Substitutions in a nanobody designed against a cysteine hydrolase

The target is a cysteine hydrolase from Eubacteriales, or possibly one domain of it: MVLKKDYSDMKVALLVIDMQRVYAPGGAWQTPGFATVAGRIKNLCQLYERRLFTRHLAFEEAPGRWQCYNKAFSEINADAEAARLIPELEAIEHLEFDKYTYSALASGDLQAHLLAENYEEILICGVQTEFCVLSTLLNAVDLGFPITLIPDACAGTLPVFGSALISLVRRMPCQVQIKYTQDLLYGEYRN

The starting binder is a nanobody (VHH): EVQLVESGGGVVQPGGSLRLSCAASGFLVSKRQMYWYRQAAGIERELIASINKRGVTWYVKSVKGRFTISRDNSENTMYLQMNSLRAEDTGLYYCATVEADVVKFEVKSHWGQGTLVTVSS

This is the structural model for those sequences.
């Protein structure tokens, strides 16, 4: 089976959440399965021209309970190299959006872009499943965006959060679709 | 009041170059994500380049390697350097910025009037 891509007829965005060095092996917030997910995301980037990458950064002046977060992780947050995207994604042409909380839509710039571009589908992947991916997904649902979760291109701190997210999404079949990397890359006609 | 004014369009032969300018007032180009769009006759506007407030650039495939987006924060101006122009680059070029009102789920777009680029033999 040949690697297949077919994005020329549909306006599709690939939304990649927080694939930063701090989450990679050896990073302060290293995430199990990160390297596997990074490879899958790199392959997906070959299919889609509209690559929307996010980065989680610390607030300079944190509101409310985020003050506790900034204090607790001040040394990690001070490491500008750890906040960079992983090298293999940094080198890929993309639109980049900074965010300061879990939802990528809360900072405004990404939401404004999505509202302006009217994508027919928004594929979401990245890290961490139970935090930024979950929060962004639910915010996109509330805003009515055509969001599709790619569970095997997401990683979190424990496998149970992946199964839990899938279970939650299946309760929202009108609002959220699920697709897997194998169907996007290799075998669209399997069903 | 937010205003965007494009300039620098004109007639050029294939293979030629033009530099478009987008002078901004009412906001700082350094603080906003900025965009270049183009519109050929009978076609919807196409996003061709963007630059975010950290300087990260994106280009649509058809212009990558030929066009360069940049800004001069001291002049509050964004630029599009267009090299190796082709007939299919002919169109009206707009600069834009977009903001969202997250409470009302509204986008607020600010557009210039457009500057015409014609690439012809």
């Amino acid at each position: 089976m040949v690697l297949k891509k077919d994005y020329s007829d549909m306006k599709v965005a690939l939304l990649v959440i927080d694939m930063q060095r701090v989450y990679a092996p050896g990073g302060a917030w290293q995430t199990p399965g990160f390297a596997t997910v990074a490879g899958r995301i790199k392959n997906l980037c070959q299919l889609y021209e509209r690559r929307l990458f996010t980065r989680h950064l610390a607030f300079e002046e944190a509101p409310g309970r985020w003050q506790c977060y900034n204090k607790a992780f001040s040394e990690i947050n001070a490491d500008a190299e750890a906040a960079r995207l992983i090298p293999e994604l940094e080198a890929i042409e993309h639109l980049e959006f900074d965010k300061y909380t879990y939802s990528a839509l809360a900072s405004g710039d990404l939401q404004a872009h999505l509202l302006a571009e009217n994508y027919e589908e928004i594929l979401i992947c990245g890290v961490q499943t139970e935090f930024c991916v979950l929060s962004t997904l639910l915010n996109a649902v509330d805003l009515g965006f055509p969001i599709t979760l790619i569970p095997d291109a997401c990683a979190g701190t424990l496998p149970v959060f992946g199964s839990a997210l899938i279970s939650l999404v299946r309760r929202m079949p009108c609002q959220v679709q699920i697709k897997y990397t194998q169907d996007l890359l290799y075998g669209e006609y399997r069903n | 009041e937010v205003q965007l004014v494009e300039s620098g369009g004109g007639v050029v032969q294939p293979g030629g170059s033009l530099r478009l300018s987008c002078a901004a007032s009412g906001f700082l180009v350094s603080k906003r994500q900025m965009y270049w769009y183009r519109q050929a006759a009978g076609i919807e506007r196409e996003l061709i380049a963007s630059i975010n407030k950290r300087g990260v650039t994106w280009y649509v495939k058809s212009v990558k390697g030929r066009f360069t987006i940049s800004r001069d924060n001291s002049e509050n101006t964004m630029y599009l350097q267009m090299n190796s122009l082709r007939a299919e680059d002919t169109g009206l070029y707009y600069c834009a910025t977009v903001e969202a009102d997250v409470v009302k789920f509204e986008v607020k777009s600010h557009w210039g009037q457009g500057t015409l680029v014609t690439v012809s033999s």

The site spans target strand residues L95 to D98, nearby loop residues such as R50 and E93, and a helical surface that includes D109, Q111, A112, L115, A116, E117 and L143. The nanobody meets it with its three CDR loops and part of its framework. Numbering is sequential along each chain and follows no antibody scheme. All structures and outcomes here are computed, with no affinity measurements behind them.

Trial 1 makes the CDR2 substitution W58K, removing a tryptophan that lies against target R50, E93, H94 and L95. The variant ranks far lower than the start. It cannot be placed on the target with confidence, so the lysine's contacts are unknown. A thin, charged chain probably cannot replace a broad ring, and W58 stays.

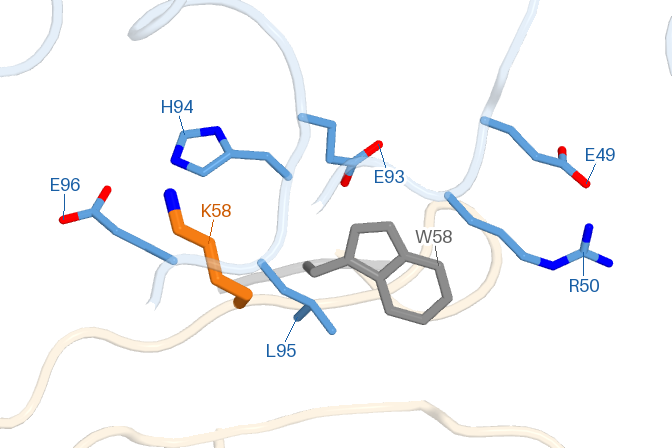
W58K beside target R50, E93, H94 and L95, with the old side chain gray, the new one orange and target residues blue. Only one of the repeated predictions is pictured each time, with dashes for its possible hydrogen bonds; some don't hold up in repeat predictions, and the text doesn't count them.

Trial 2 tests N52Q in CDR2, where the asparagine hydrogen bonds to the backbone of target E96. Predicted affinity is lower. Glutamine touches E96 but loses the bond, perhaps because its extra methylene carries the amide too far. The start remains the best design so far.

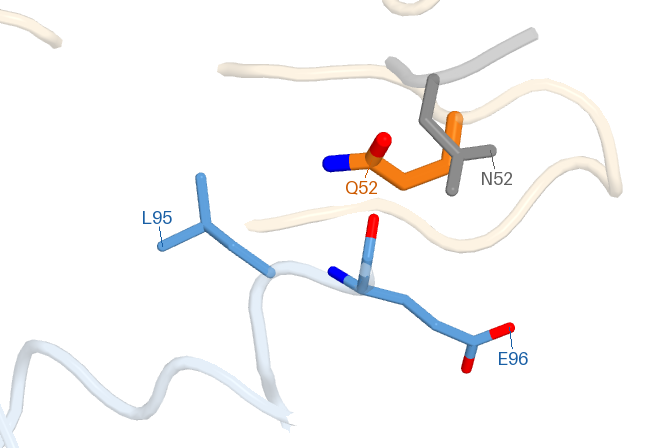
N52Q beside target L95 and E96.

In trial 3, Q33I replaces a CDR1 glutamine resting on target F97. The substitution is predicted to improve binding greatly and is carried forward. Isoleucine touches both F97 and D109 of the target, while binder K53 gains a salt bridge to D109 and binder A100 meets target Q111. Glutamine may fit this spot poorly, so that replacing it lets the neighboring loops settle.

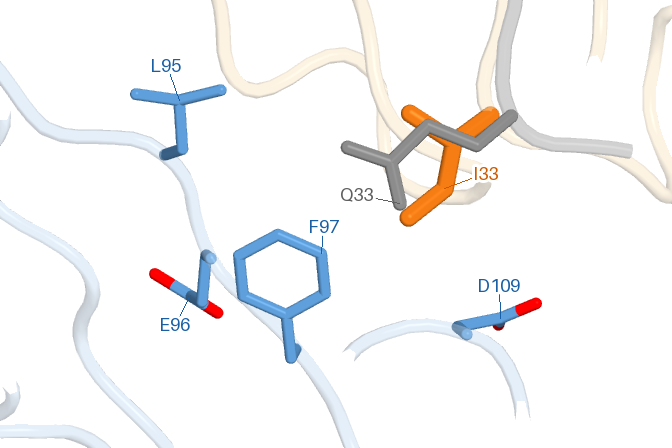
Q33I with target L95, E96, F97 and D109.

Trial 4 returns to the asparagine bonded to the target's E96 backbone, this time with N52E. It ranks far below the best design so far and is dropped. The glutamate sits close to target E96 and D98, whose negative charges probably repel it. Unlike an amide, its carboxylate also cannot donate a hydrogen bond.

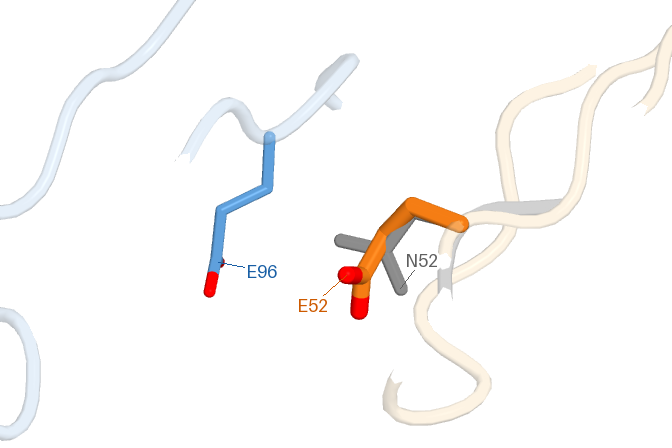
N52E beside target E96.

Trial 5, E106S, alters a CDR3 glutamate that only grazes target L115. Predicted affinity is about the same, and E106 stays. Serine makes equally little contact, which suggests that this position contributes little to the interface.

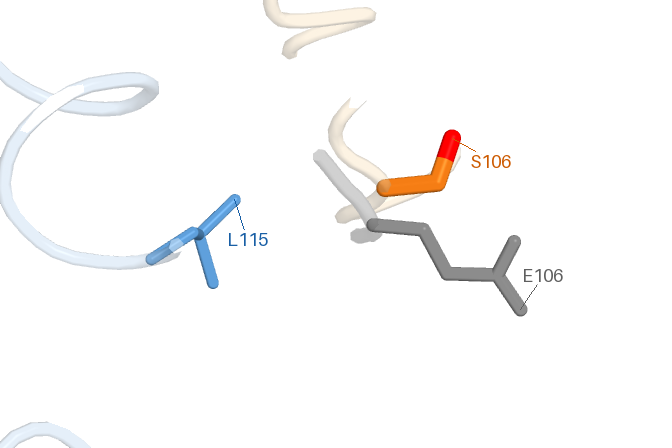
E106S near target L115.

Trial 6 introduces V98F in CDR3, where the valine sits against target A112. This variant outperforms the best design so far in silico, and V98F joins Q33I. The phenylalanine lies on target A116 instead, about one helical turn along. Alanine leaves room on a helix surface, and the larger ring plausibly covers that space better.

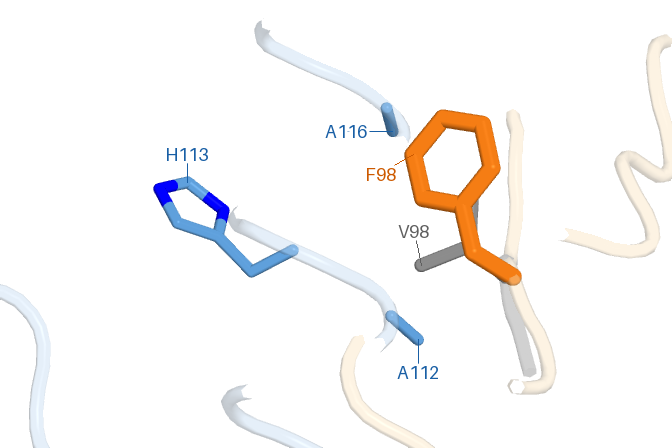
V98F with target A112, H113 and A116.

Trial 7 makes F105N, exchanging a CDR3 phenylalanine in contact with target L143. The substitution is computed to be favorable and is kept. Asparagine hydrogen bonds to target Q111 and to the backbone of L143, and fits against L115, L143 and F145. Elsewhere, binder R54 settles against target D98 and gives up a salt bridge to E96. The likely lesson is that a largely hydrophobic patch can hold polar partners that an amide satisfies and a phenyl ring cannot.

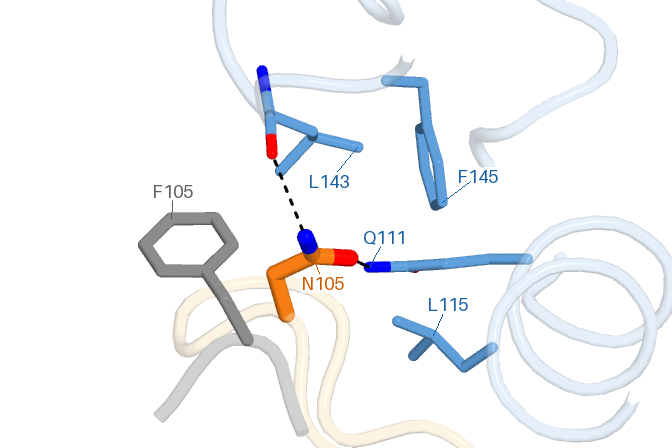
F105N among target Q111, L115, L143 and F145.

In trial 8, S50V replaces a CDR2 serine at the edge of contact with target L95. The ranking hardly moves, so serine is retained. Valine does rest against L95, but the added nonpolar contact brings no evident predicted benefit.

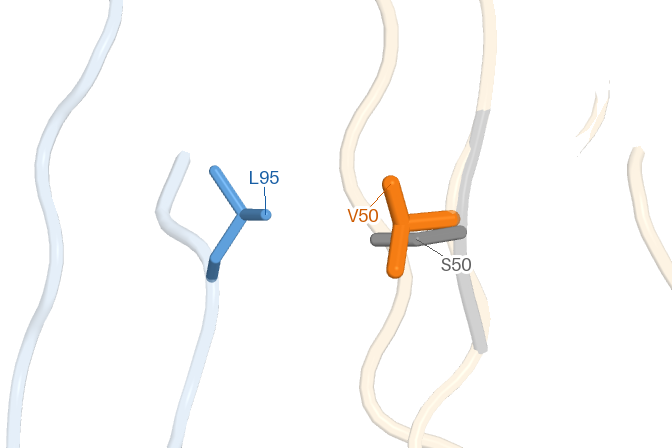
S50V beside target L95.

Trial 9, E99D, shortens a CDR3 glutamate that just brushes target A112. The result is neutral in silico, and E99 remains. Aspartate keeps both the charge and the marginal contact, so the target probably sees little difference.

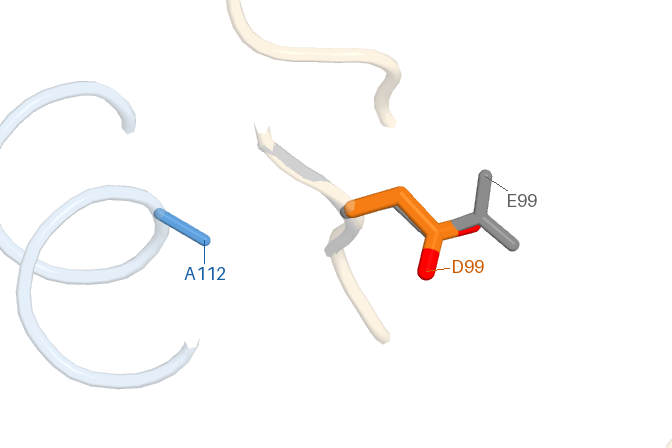
E99D near target A112.

Trial 10 tests V107L at a CDR3 valine lying on target A112 and L115. Predicted binding is essentially unchanged, and valine stays. Leucine keeps both contacts and reaches target A116, while binder A100 loses touch with target G108. The gain and loss may offset each other.

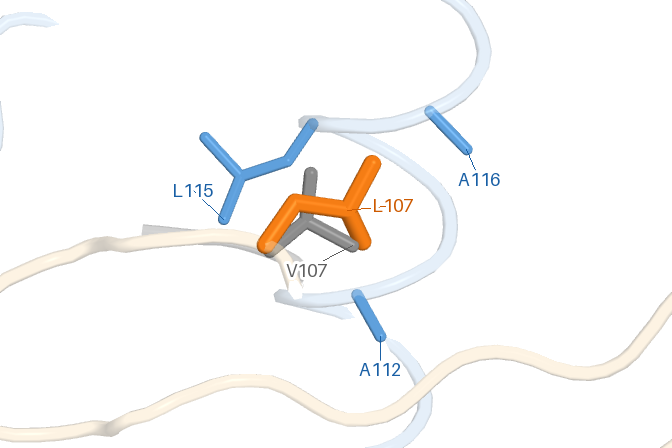
V107L with target A112, L115 and A116.

Trial 11 makes Y59H in CDR2, where the tyrosine's backbone hydrogen bonds to target E93. The variant ranks about level with the best design so far and is not adopted. Histidine preserves that bond and adds another to E93, while binder R54 trades its close fit against target D98 for a salt bridge to E96. A bond made through the backbone needs no particular side chain, which may explain the tolerance.

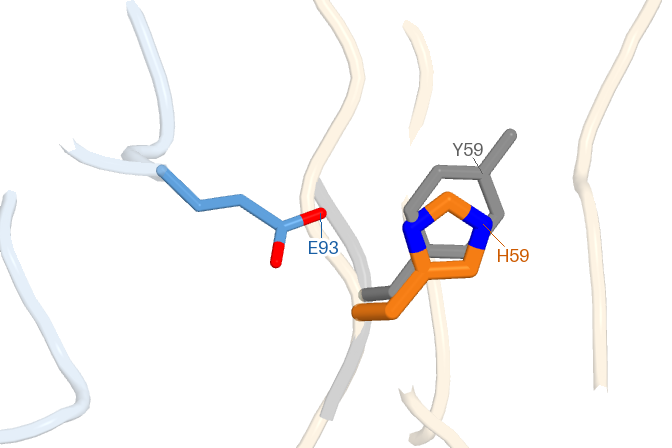
Y59H beside target E93.

Trial 12 revisits the valine on target A112 and L115 with V107W. It is predicted to impair binding and is set aside. Tryptophan contacts L115 and A116 but leaves A112. Binder N105 also loses contact with L115, and binder Y35 loses a hydrogen bond to target H113. Since leucine is tolerated here, the much bulkier ring probably disturbs the surrounding fit.

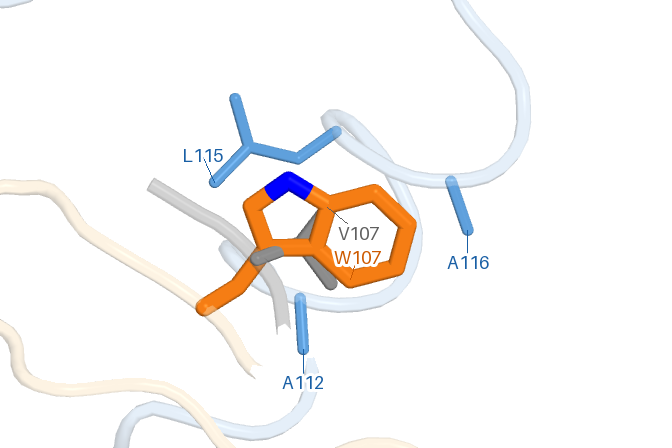
V107W with target A112, L115 and A116.

In trial 13, I33R replaces the isoleucine touching target F97 and D109. Predicted affinity holds about steady, and I33 is retained. Arginine still lies on F97, hydrogen bonds to the target's E96 backbone and forms a salt bridge with D109. Meanwhile binder K53 loses its own bridge to D109, and binder A100 and V107 part from target G108 and A112, respectively. Arginine appears to exchange one set of interactions for another.

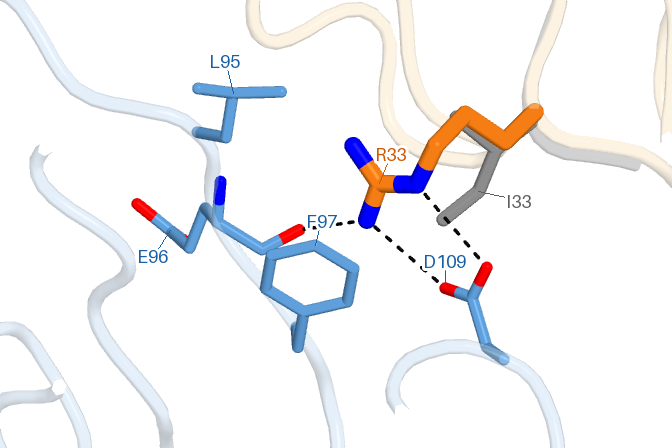
I33R with target L95, E96, F97 and D109.

Trial 14 tests I33N at the same contact with target F97 and D109. The two designs rank about equally, so isoleucine stays. Asparagine only skims those residues, and the bond from binder Y35 to target H113 disappears. Position 33 therefore seems not to require a hydrophobic side chain. The contacts do not explain why glutamine fares so differently, although that comparison predates V98F and F105N.

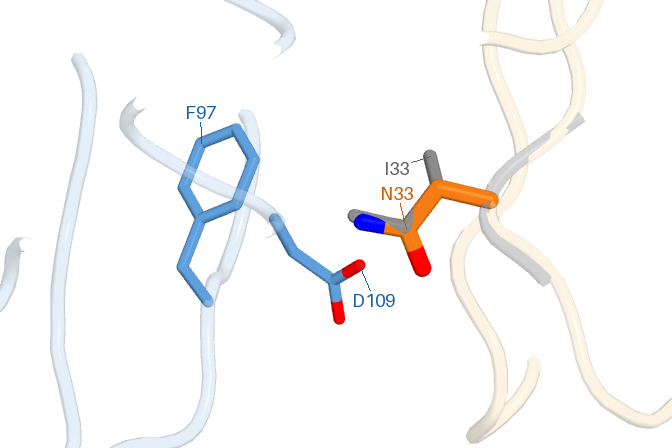
I33N beside target F97 and D109.

Trial 15, V102N, changes a CDR3 valine whose backbone hydrogen bonds to target Q111. The substitution is computed to be roughly neutral and is not carried forward. Asparagine bonds to the backbone of target A106 instead, and binder A100 loses contact with target G108. One hydrogen bond may simply stand in for the other.

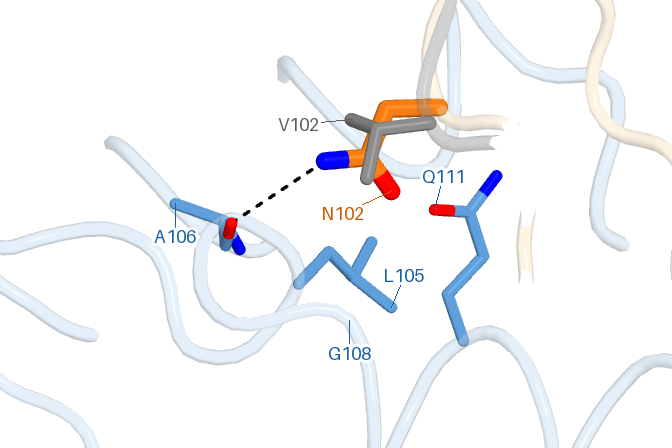
V102N with target L105, A106, G108 and Q111.

The best design overall carries Q33I, V98F and F105N, ranks far higher than the start, and has a confidently predicted interface: EVQLVESGGGVVQPGGSLRLSCAASGFLVSKRIMYWYRQAAGIERELIASINKRGVTWYVKSVKGRFTISRDNSENTMYLQMNSLRAEDTGLYYCATFEADVVKNEVKSHWGQGTLVTVSS

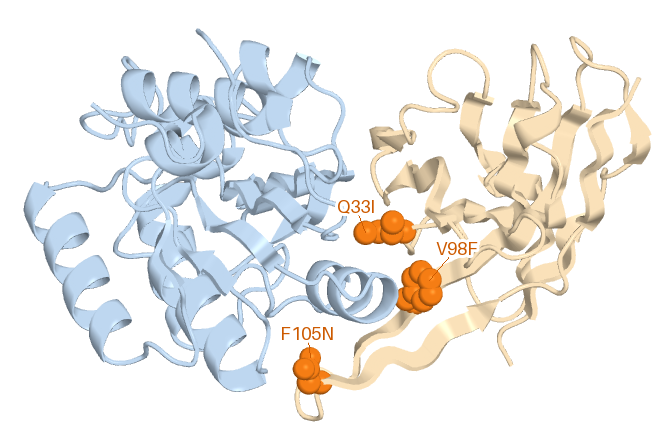
The whole final complex, with the target pale blue, the binder pale orange and the side chains changed by Q33I, V98F and F105N as orange spheres.

Along the target's strand and adjoining loops, the predictions favor a broad aromatic side chain at binder position 58 and a short, neutral amide at 52 that can bond to the backbone of target E96. They disfavor lysine at 58, a longer amide at 52, and especially a negative charge there, next to target E96 and D98. At binder position 33, over target F97 and D109, isoleucine ranks far above glutamine, with arginine and asparagine comparable to isoleucine.

On the helical surface, the predictions favor phenylalanine at binder position 98 to cover target A116, and asparagine at 105 to bond with target Q111 and the L143 backbone. Binder position 107 suits a moderate aliphatic side chain such as valine or leucine, and tryptophan is best avoided there. The substitutions tried at binder positions 50, 59, 99, 102 and 106 leave predicted affinity about the same, even where they add a contact.